# Side-chain replacements in a nanobody against a DUF433 protein

A tryptophan on a helix of the target, a DUF433 domain-containing protein from Cyanophyceae, formed the centre of the site. All structures and binding effects described here were inferred by computation, and none was measured.

Target sequence: MTQYSLKLPPKLQQEAEKYATDQGITLDNLIIWAIAEKIGSLKQSLDNNNFPDIVYSRNQEGEMIPKLRGTNIQVKTLVVAVKNWQLTPQQVADEYGISEEKVNNVMAFYEQHRQEIDTAHREADLFEIATDKVLESIYNE

Starting nanobody: QLQLVESGGGLVQAGGSMRLSCAASRNIDLSLMGWHRQAPGKQRELVAKIYRGTPSYADSVKGRFTISRDNTKNTVYLQMNSLKVEDTAVYYCAAMSKDGGDEYWGQGTQVTVSS

Predicted structure:
Amino acid sequence: MTQYSLKLPPKLQQEAEKYATDQGITLDNLIIWAIAEKIGSLKQSLDNNNFPDIVYSRNQEGEMIPKLRGTNIQVKTLVVAVKNWQLTPQQVADEYGISEEKVNNVMAFYEQHRQEIDTAHREADLFEIATDKVLESIYNE
Amino acid sequence: QLQLVESGGGLVQAGGSMRLSCAASRNIDLSLMGWHRQAPGKQRELVAKIYRGTPSYADSVKGRFTISRDNTKNTVYLQMNSLKVEDTAVYYCAAMSKDGGDEYWGQGTQVTVSS
Repeated sequence: MTQYSLKLPPKLQQEAEKYATDQGITLDNLIIWAIAEKIGSLKQSLDNNNFPDIVYSRNQEGEMIPKLRGTNIQVKTLVVAVKNWQLTPQQVADEYGISEEKVNNVMAFYEQHRQEIDTAHREADLFEIATDKVLESIYNE
Repeated sequence: QLQLVESGGGLVQAGGSMRLSCAASRNIDLSLMGWHRQAPGKQRELVAKIYRGTPSYADSVKGRFTISRDNTKNTVYLQMNSLKVEDTAVYYCAAMSKDGGDEYWGQGTQVTVSS
């Protein structure tokens, strides 16, 4: 973990401290969650016009993961089936109950996000779980 | 929690035969099981798979290797005939679950083909 010093506007700092206290978390955790959530939102916004079938959602570890819209199927799941196991797009479509077109769209998304999908990893596990609980209390209450 | 345990590797002369076995620790509904290999300095490659009971093979091993599966024993086999020096690699048993594409991998077994 690296350290970074941040100067917050006084009113924003006061509001953030109040919300963190109300949620039972530290200010540091609130800030880290806000950065992670904003990055996830920006990724979704950049992809909206090019890949309408792909949405980012939070997994159980709190990580923002690309999935096929309207399903719980991760992009990585479909990519592994095609690339590592050499299933055809039709075989993958049949296995997961989706159209072949959606499999092809996922593979097109993968071609522009290779590093993200190939290196999908588990960093920030404990922090992402805490961030998810804060998100639930803000949005799902 | 699913564990795959390979056996049957070792040293064999070119032109010889060898049979690899892989036992799954649980009776789980896996639609896809197979064998990958990694030769020194190369990327891991798919060798053979069984998908919904249908076997398929990499071009480099077609006609020489045979994959089979015994669902009653949760075991997949790879019969390797007419072995070549280039078949030398660590062979990994692998499976993919239906739910979310998790891959399960064995620890690998060394196959060495001497000239």

Residues are numbered sequentially along each chain, not by an antibody scheme. The tryptophan, target W85, was surrounded by binder L32, L46, K49, A94, M96 and E103, while binder Y51 and R52 engaged target E95. Each step made one or two binder replacements in the running best, initially the starting nanobody.

Step 1. M96→I + G100→N altered CDR3, where M96 lay against target V80, A81 and W85, and the G100 backbone hydrogen-bonded to target T77. The pair was annotated as neutral for predicted affinity and was not kept. I96 contacted only W85, and N100 merely grazed T77. The contacts did not explain why these losses were tolerated.

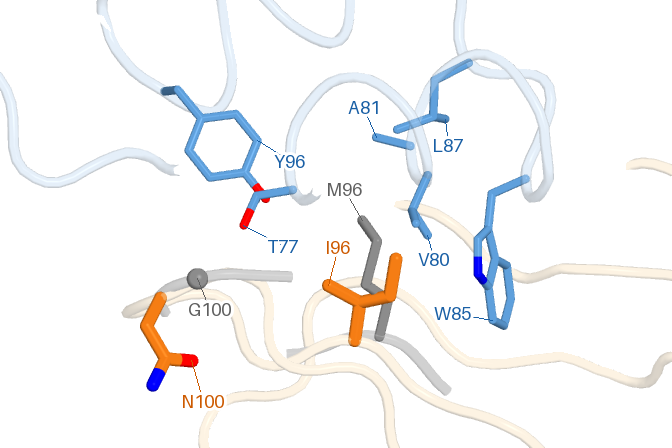
M96→I + G100→N near target T77, V80, A81 and W85, with old side chains gray, new ones orange and target residues blue. These views use one predicted model apiece and draw its polar contacts as dashes; the text counts only contacts that most of the models share.

Step 2. G34→R replaced a CDR1 glycine that just brushed target W85. Modeling suggested that the binder lost much of its affinity, and glycine stayed. No reliable pose emerged, possibly because a long, charged side chain could not fit beside the tryptophan.

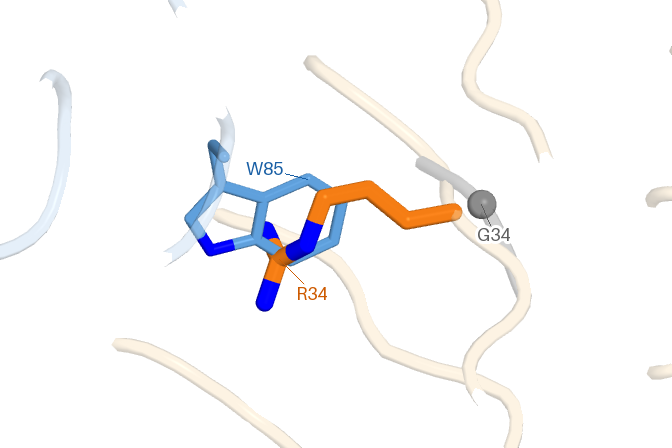
G34→R, laid onto the earlier pose, beside target W85.

Step 3. G34→H put an imidazole ring at the same glycine, at the edge of target W85. The binder was predicted to hold the target far more loosely than the running best did, and was set aside. Its pose was also uncertain, suggesting that bulk, common to histidine and arginine, was the obstacle.

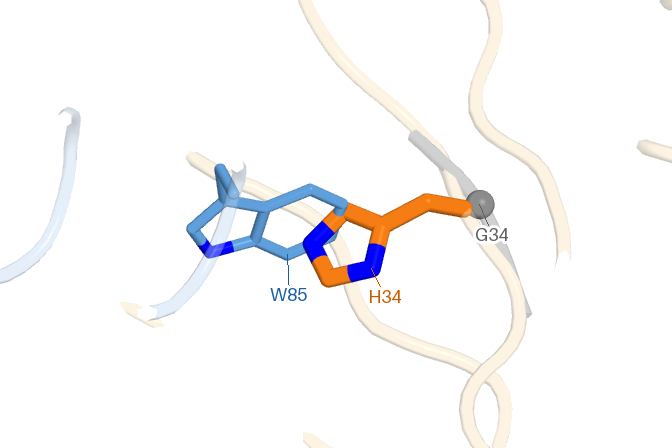
G34→H, laid onto the earlier pose, beside target W85.

Step 4. G100→T changed the CDR3 glycine whose backbone bonded to target T77. It was annotated as enhancing predicted affinity and entered the running best. The backbone bond persisted, and binder L32 gained contact with target L87. The branched threonine may have steadied the loop in a way that glycine and asparagine did not.

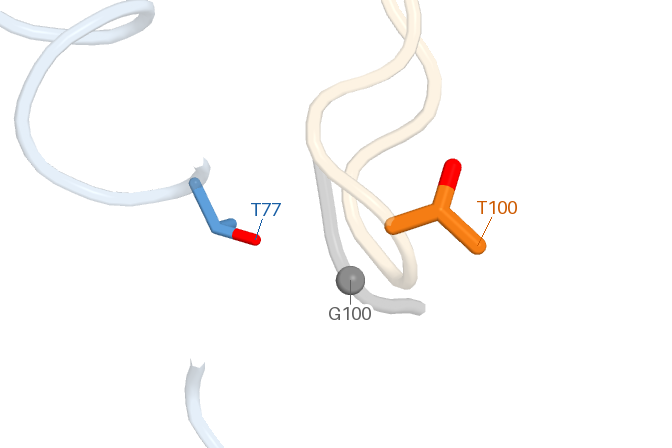
G100→T beside target T77.

Step 5. R52→D reversed the charge of the CDR2 arginine that formed a salt bridge with target E95. Modeling suggested that the binder lost affinity, so arginine was retained. D52 found no lasting partner and the pose shifted, probably because the attraction to the glutamate was gone.

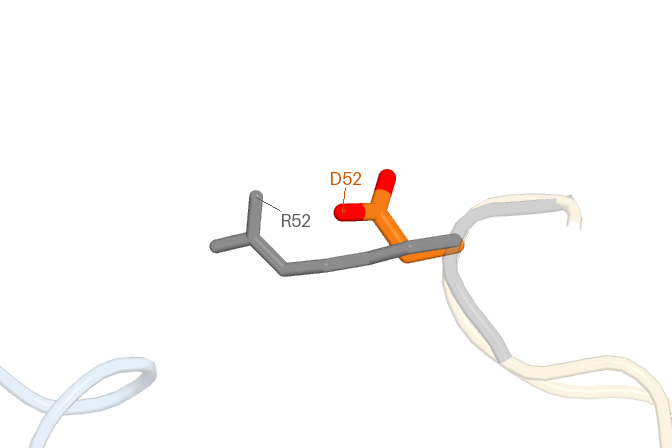
R52→D, with the old binder laid onto the new pose and no target residue close enough to draw.

Step 6. L32→A + Y51→L shrank two side chains. L32 in CDR1 had touched target W85 and L87, while Y51 in CDR2 had rested on target L87 and E95 and hydrogen-bonded to the latter. The binder was predicted to hold on far more loosely than the running best, and the pair was dropped. A32 kept only W85, and L51 only L87. Binder K49 gained contact with L87 but lost its bond to the target Q86 backbone, and binder K98 lost its backbone bond to target Y96. This step could not separate the two replacements.

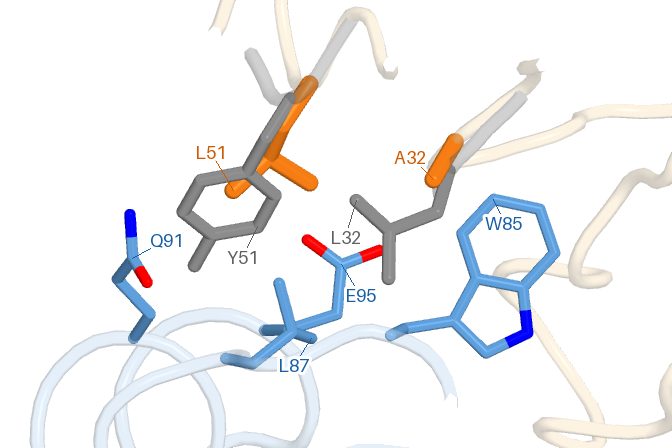
L32→A + Y51→L near target W85, L87, Q91 and E95, with the old binder laid onto the new pose.

Step 7. K98→L replaced a CDR3 lysine that lay along target E95, formed a salt bridge with it and bonded through its backbone to target Y96. The computed annotation was affinity-enhancing, and leucine was carried forward. Only the backbone bond remained, and binder L32 lost contact with target L87. The contacts did not explain the gain, though the salt bridge may not have repaid the cost of stripping water from the lysine.

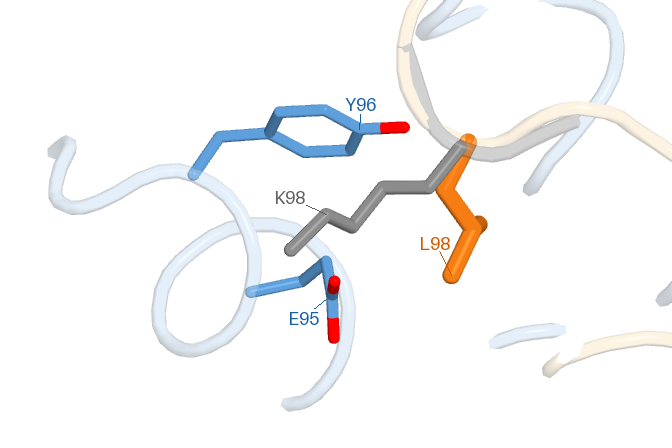
K98→L beside target E95 and Y96.

Step 8. L30→N + Y51→L changed a CDR1 leucine without stable target contacts and the tyrosine that touched target L87, Q91 and E95, hydrogen-bonding to the last. Modeling suggested that the binder gained affinity, and both replacements were kept. N30 stayed off the target, L51 met only L87, and binder L32 regained L87. Binder M96 and E103 lost packing against target T77 and N84, respectively. Neither replacement could be credited alone, but the result hinted that L32→A had caused the loss in step 6, albeit in a different background.

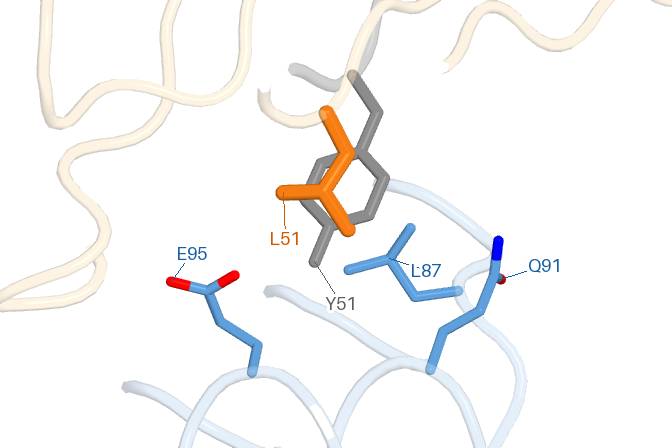
Y51→L beside target L87, Q91 and E95.

Step 9. E103→D shortened a CDR3 glutamate that rested on target V80 and hydrogen-bonded to target N84 and W85. The binder was expected to hold the target more loosely than the running best did, and glutamate stayed. D103 kept only the bond to W85. With charge unchanged, the likely cause was reach, since aspartate is one methylene shorter.

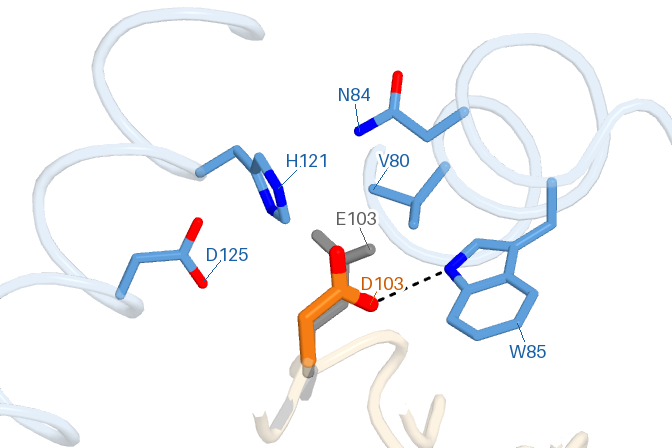
E103→D near target V80, N84 and W85, with the old binder laid onto the new pose.

Step 10. M96→W enlarged the methionine lying against target V80, A81 and W85. It was annotated as strongly reducing predicted affinity and was rejected. W96 kept those partners and added target Y96, but binder K49 and L51 lost target L87, and binder T100 lost its bond to target T77. The rigid ring probably pushed neighbouring parts of the interface apart.

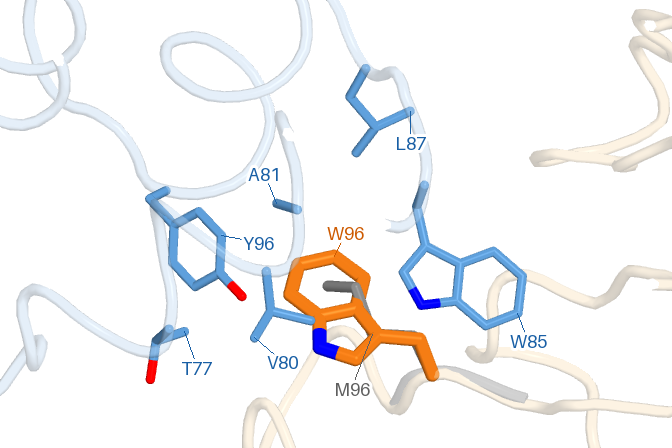
M96→W near target V80, A81, W85 and Y96, with the old binder laid onto the new pose.

Step 11. L32→F placed an aromatic ring where leucine touched target W85 and L87. Modeling suggested a large loss of affinity, leaving the running best unchanged. F32 had the same partners, and binder E103 regained packing against target N84. The contacts offered no explanation, although the broad, flat ring may have fitted poorly.

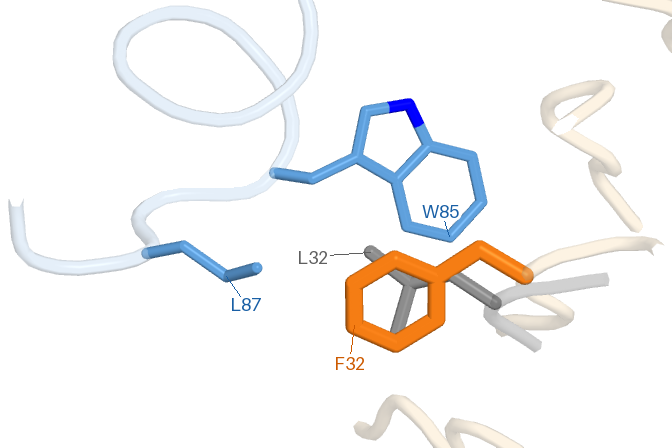
L32→F beside target W85 and L87.

Step 12. L32→F + D102→F combined the same replacement beside target W85 and L87 with one at a CDR3 aspartate salt-bridged to target K76. The predicted hold was far looser than that of the running best, and neither was kept. F32 additionally reached target E95 and Y96, while F102 traded the salt bridge for contact with target R122. Binder R52 gained packing against E95, and binder L98 lost it. Because L32→F alone had fared so poorly, the effect of D102→F remained unresolved.

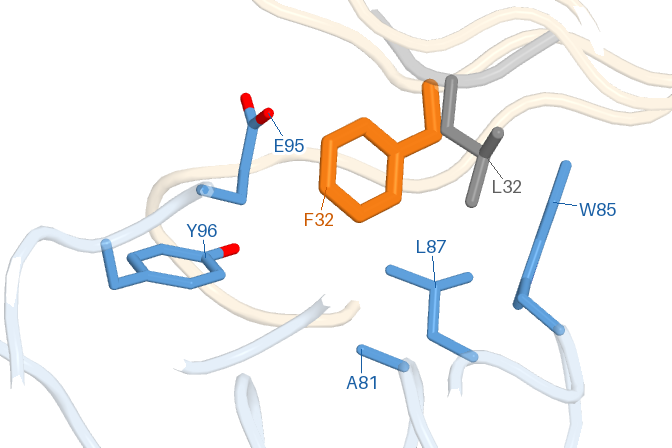
L32→F among target A81, W85, L87, E95 and Y96.

Step 13. L32→M put an unbranched side chain in place of the leucine against target W85 and L87. The computed annotation was affinity-neutral, and leucine remained. M32 preserved both contacts, suggesting that the position accepted a flexible hydrophobic residue of about leucine's size.

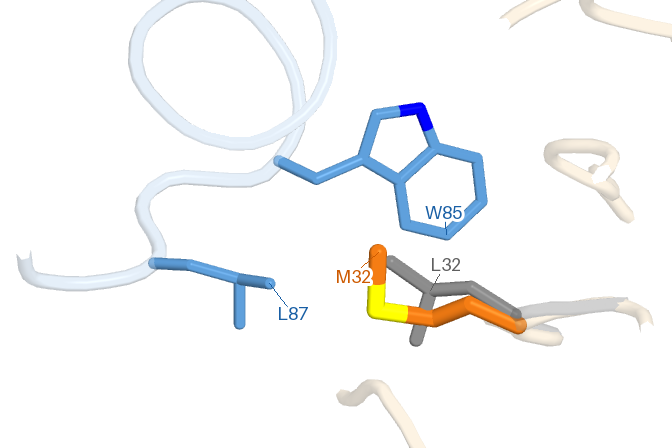
L32→M beside target W85 and L87, with the old binder laid onto the new pose.

Step 14. A94→W replaced the CDR3 alanine whose methyl group sat against target W85. Modeling suggested that affinity fell sharply, and alanine was retained. The variant could not be placed reliably, probably because an indole ring overfilled the space.

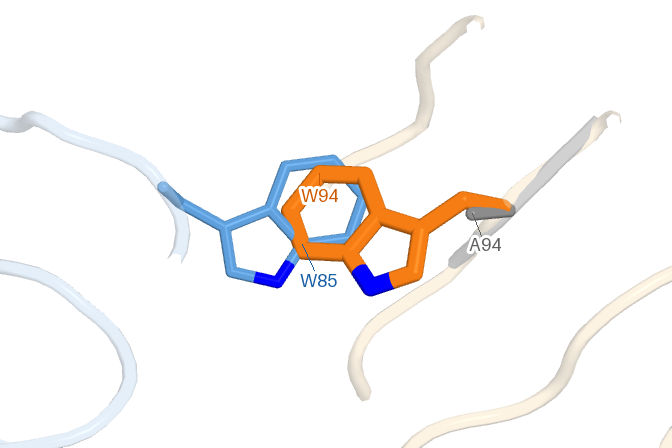
A94→W, laid onto the earlier pose, beside target W85.

Step 15. L98→R returned a positive charge to where leucine now touched target E95 and bonded through its backbone to target Y96. The binder was predicted to hold on more loosely than the running best and was not kept. R98 preserved both contacts and added a salt bridge to E95. Binder R52 gained packing against E95 and binder D99 a backbone bond to target T77, while binder L32 lost target L87. As with lysine, partly burying a charge may have cost more than the salt bridge returned.

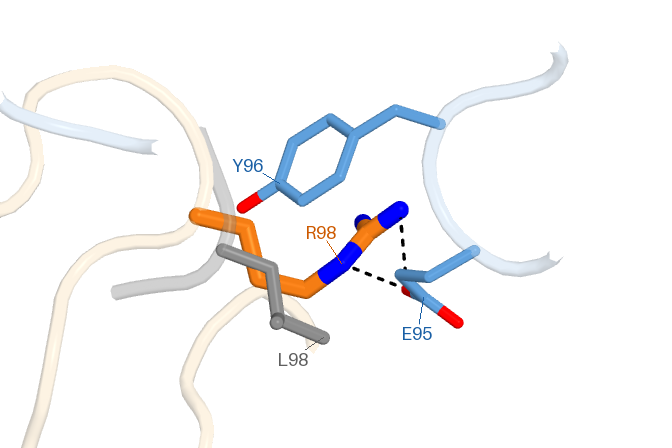
L98→R beside target E95 and Y96.

Step 16. R52→G + L98→M replaced the arginine paired with target E95 and the leucine contacting target E95 and Y96. The pair was annotated as reducing predicted affinity and was dropped. G52 made no lasting contact, whereas M98 kept leucine's contacts and added packing against Y96. The missing salt bridge was the likelier cause, given step 5, although neither replacement was tested alone.

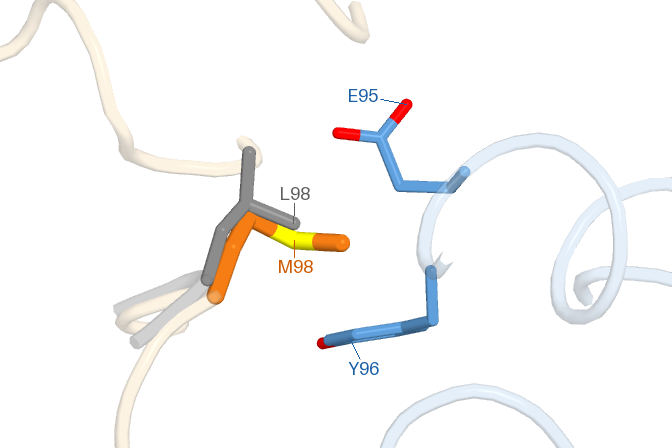
L98→M beside target E95 and Y96, with the old binder laid onto the new pose.

The best design overall came from step 8 and carried L30→N + Y51→L + K98→L + G100→T. It was predicted to bind far better than the starting nanobody, and its interface was modelled with confidence.

Final sequence: QLQLVESGGGLVQAGGSMRLSCAASRNIDNSLMGWHRQAPGKQRELVAKILRGTPSYADSVKGRFTISRDNTKNTVYLQMNSLKVEDTAVYYCAAMSLDTGDEYWGQGTQVTVSS

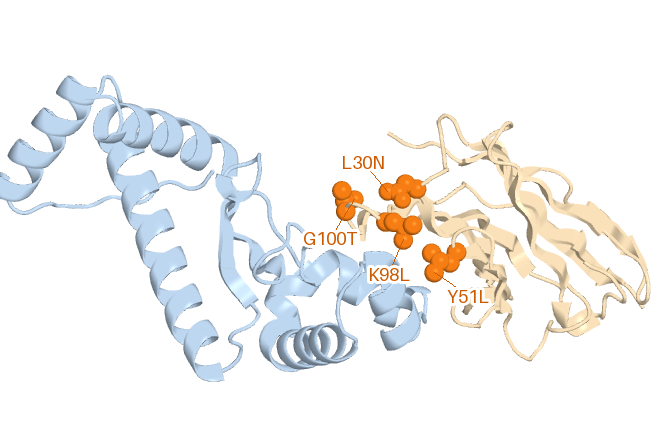
The final complex, with the target pale blue, the binder pale orange and side chains that differ from the start as orange spheres.

The predictions favored a close, mostly aliphatic enclosure of target W85. On the binder this meant leucine or methionine at 32, methionine at 96 and very small residues at 34 and 94. Binder E103 had the length to hydrogen-bond to both target N84 and W85. Binder L46 in the framework and K49 in CDR2, which bonded to the target backbone, completed the enclosure but were never varied.

Around this core, the predictions favored binder arginine at 52 opposite target E95, leucine at 98 beside target E95 and Y96, and threonine at 100 next to target T77. Binder L51 against target L87 and binder D102 paired with target K76 also belonged to the best interface, although neither was tested alone. The models disfavored bulky residues at binder positions 34, 94 and 96, phenylalanine at 32, a shorter acid at 103, loss of the arginine at 52, and positive charge at 98, even when it formed a salt bridge.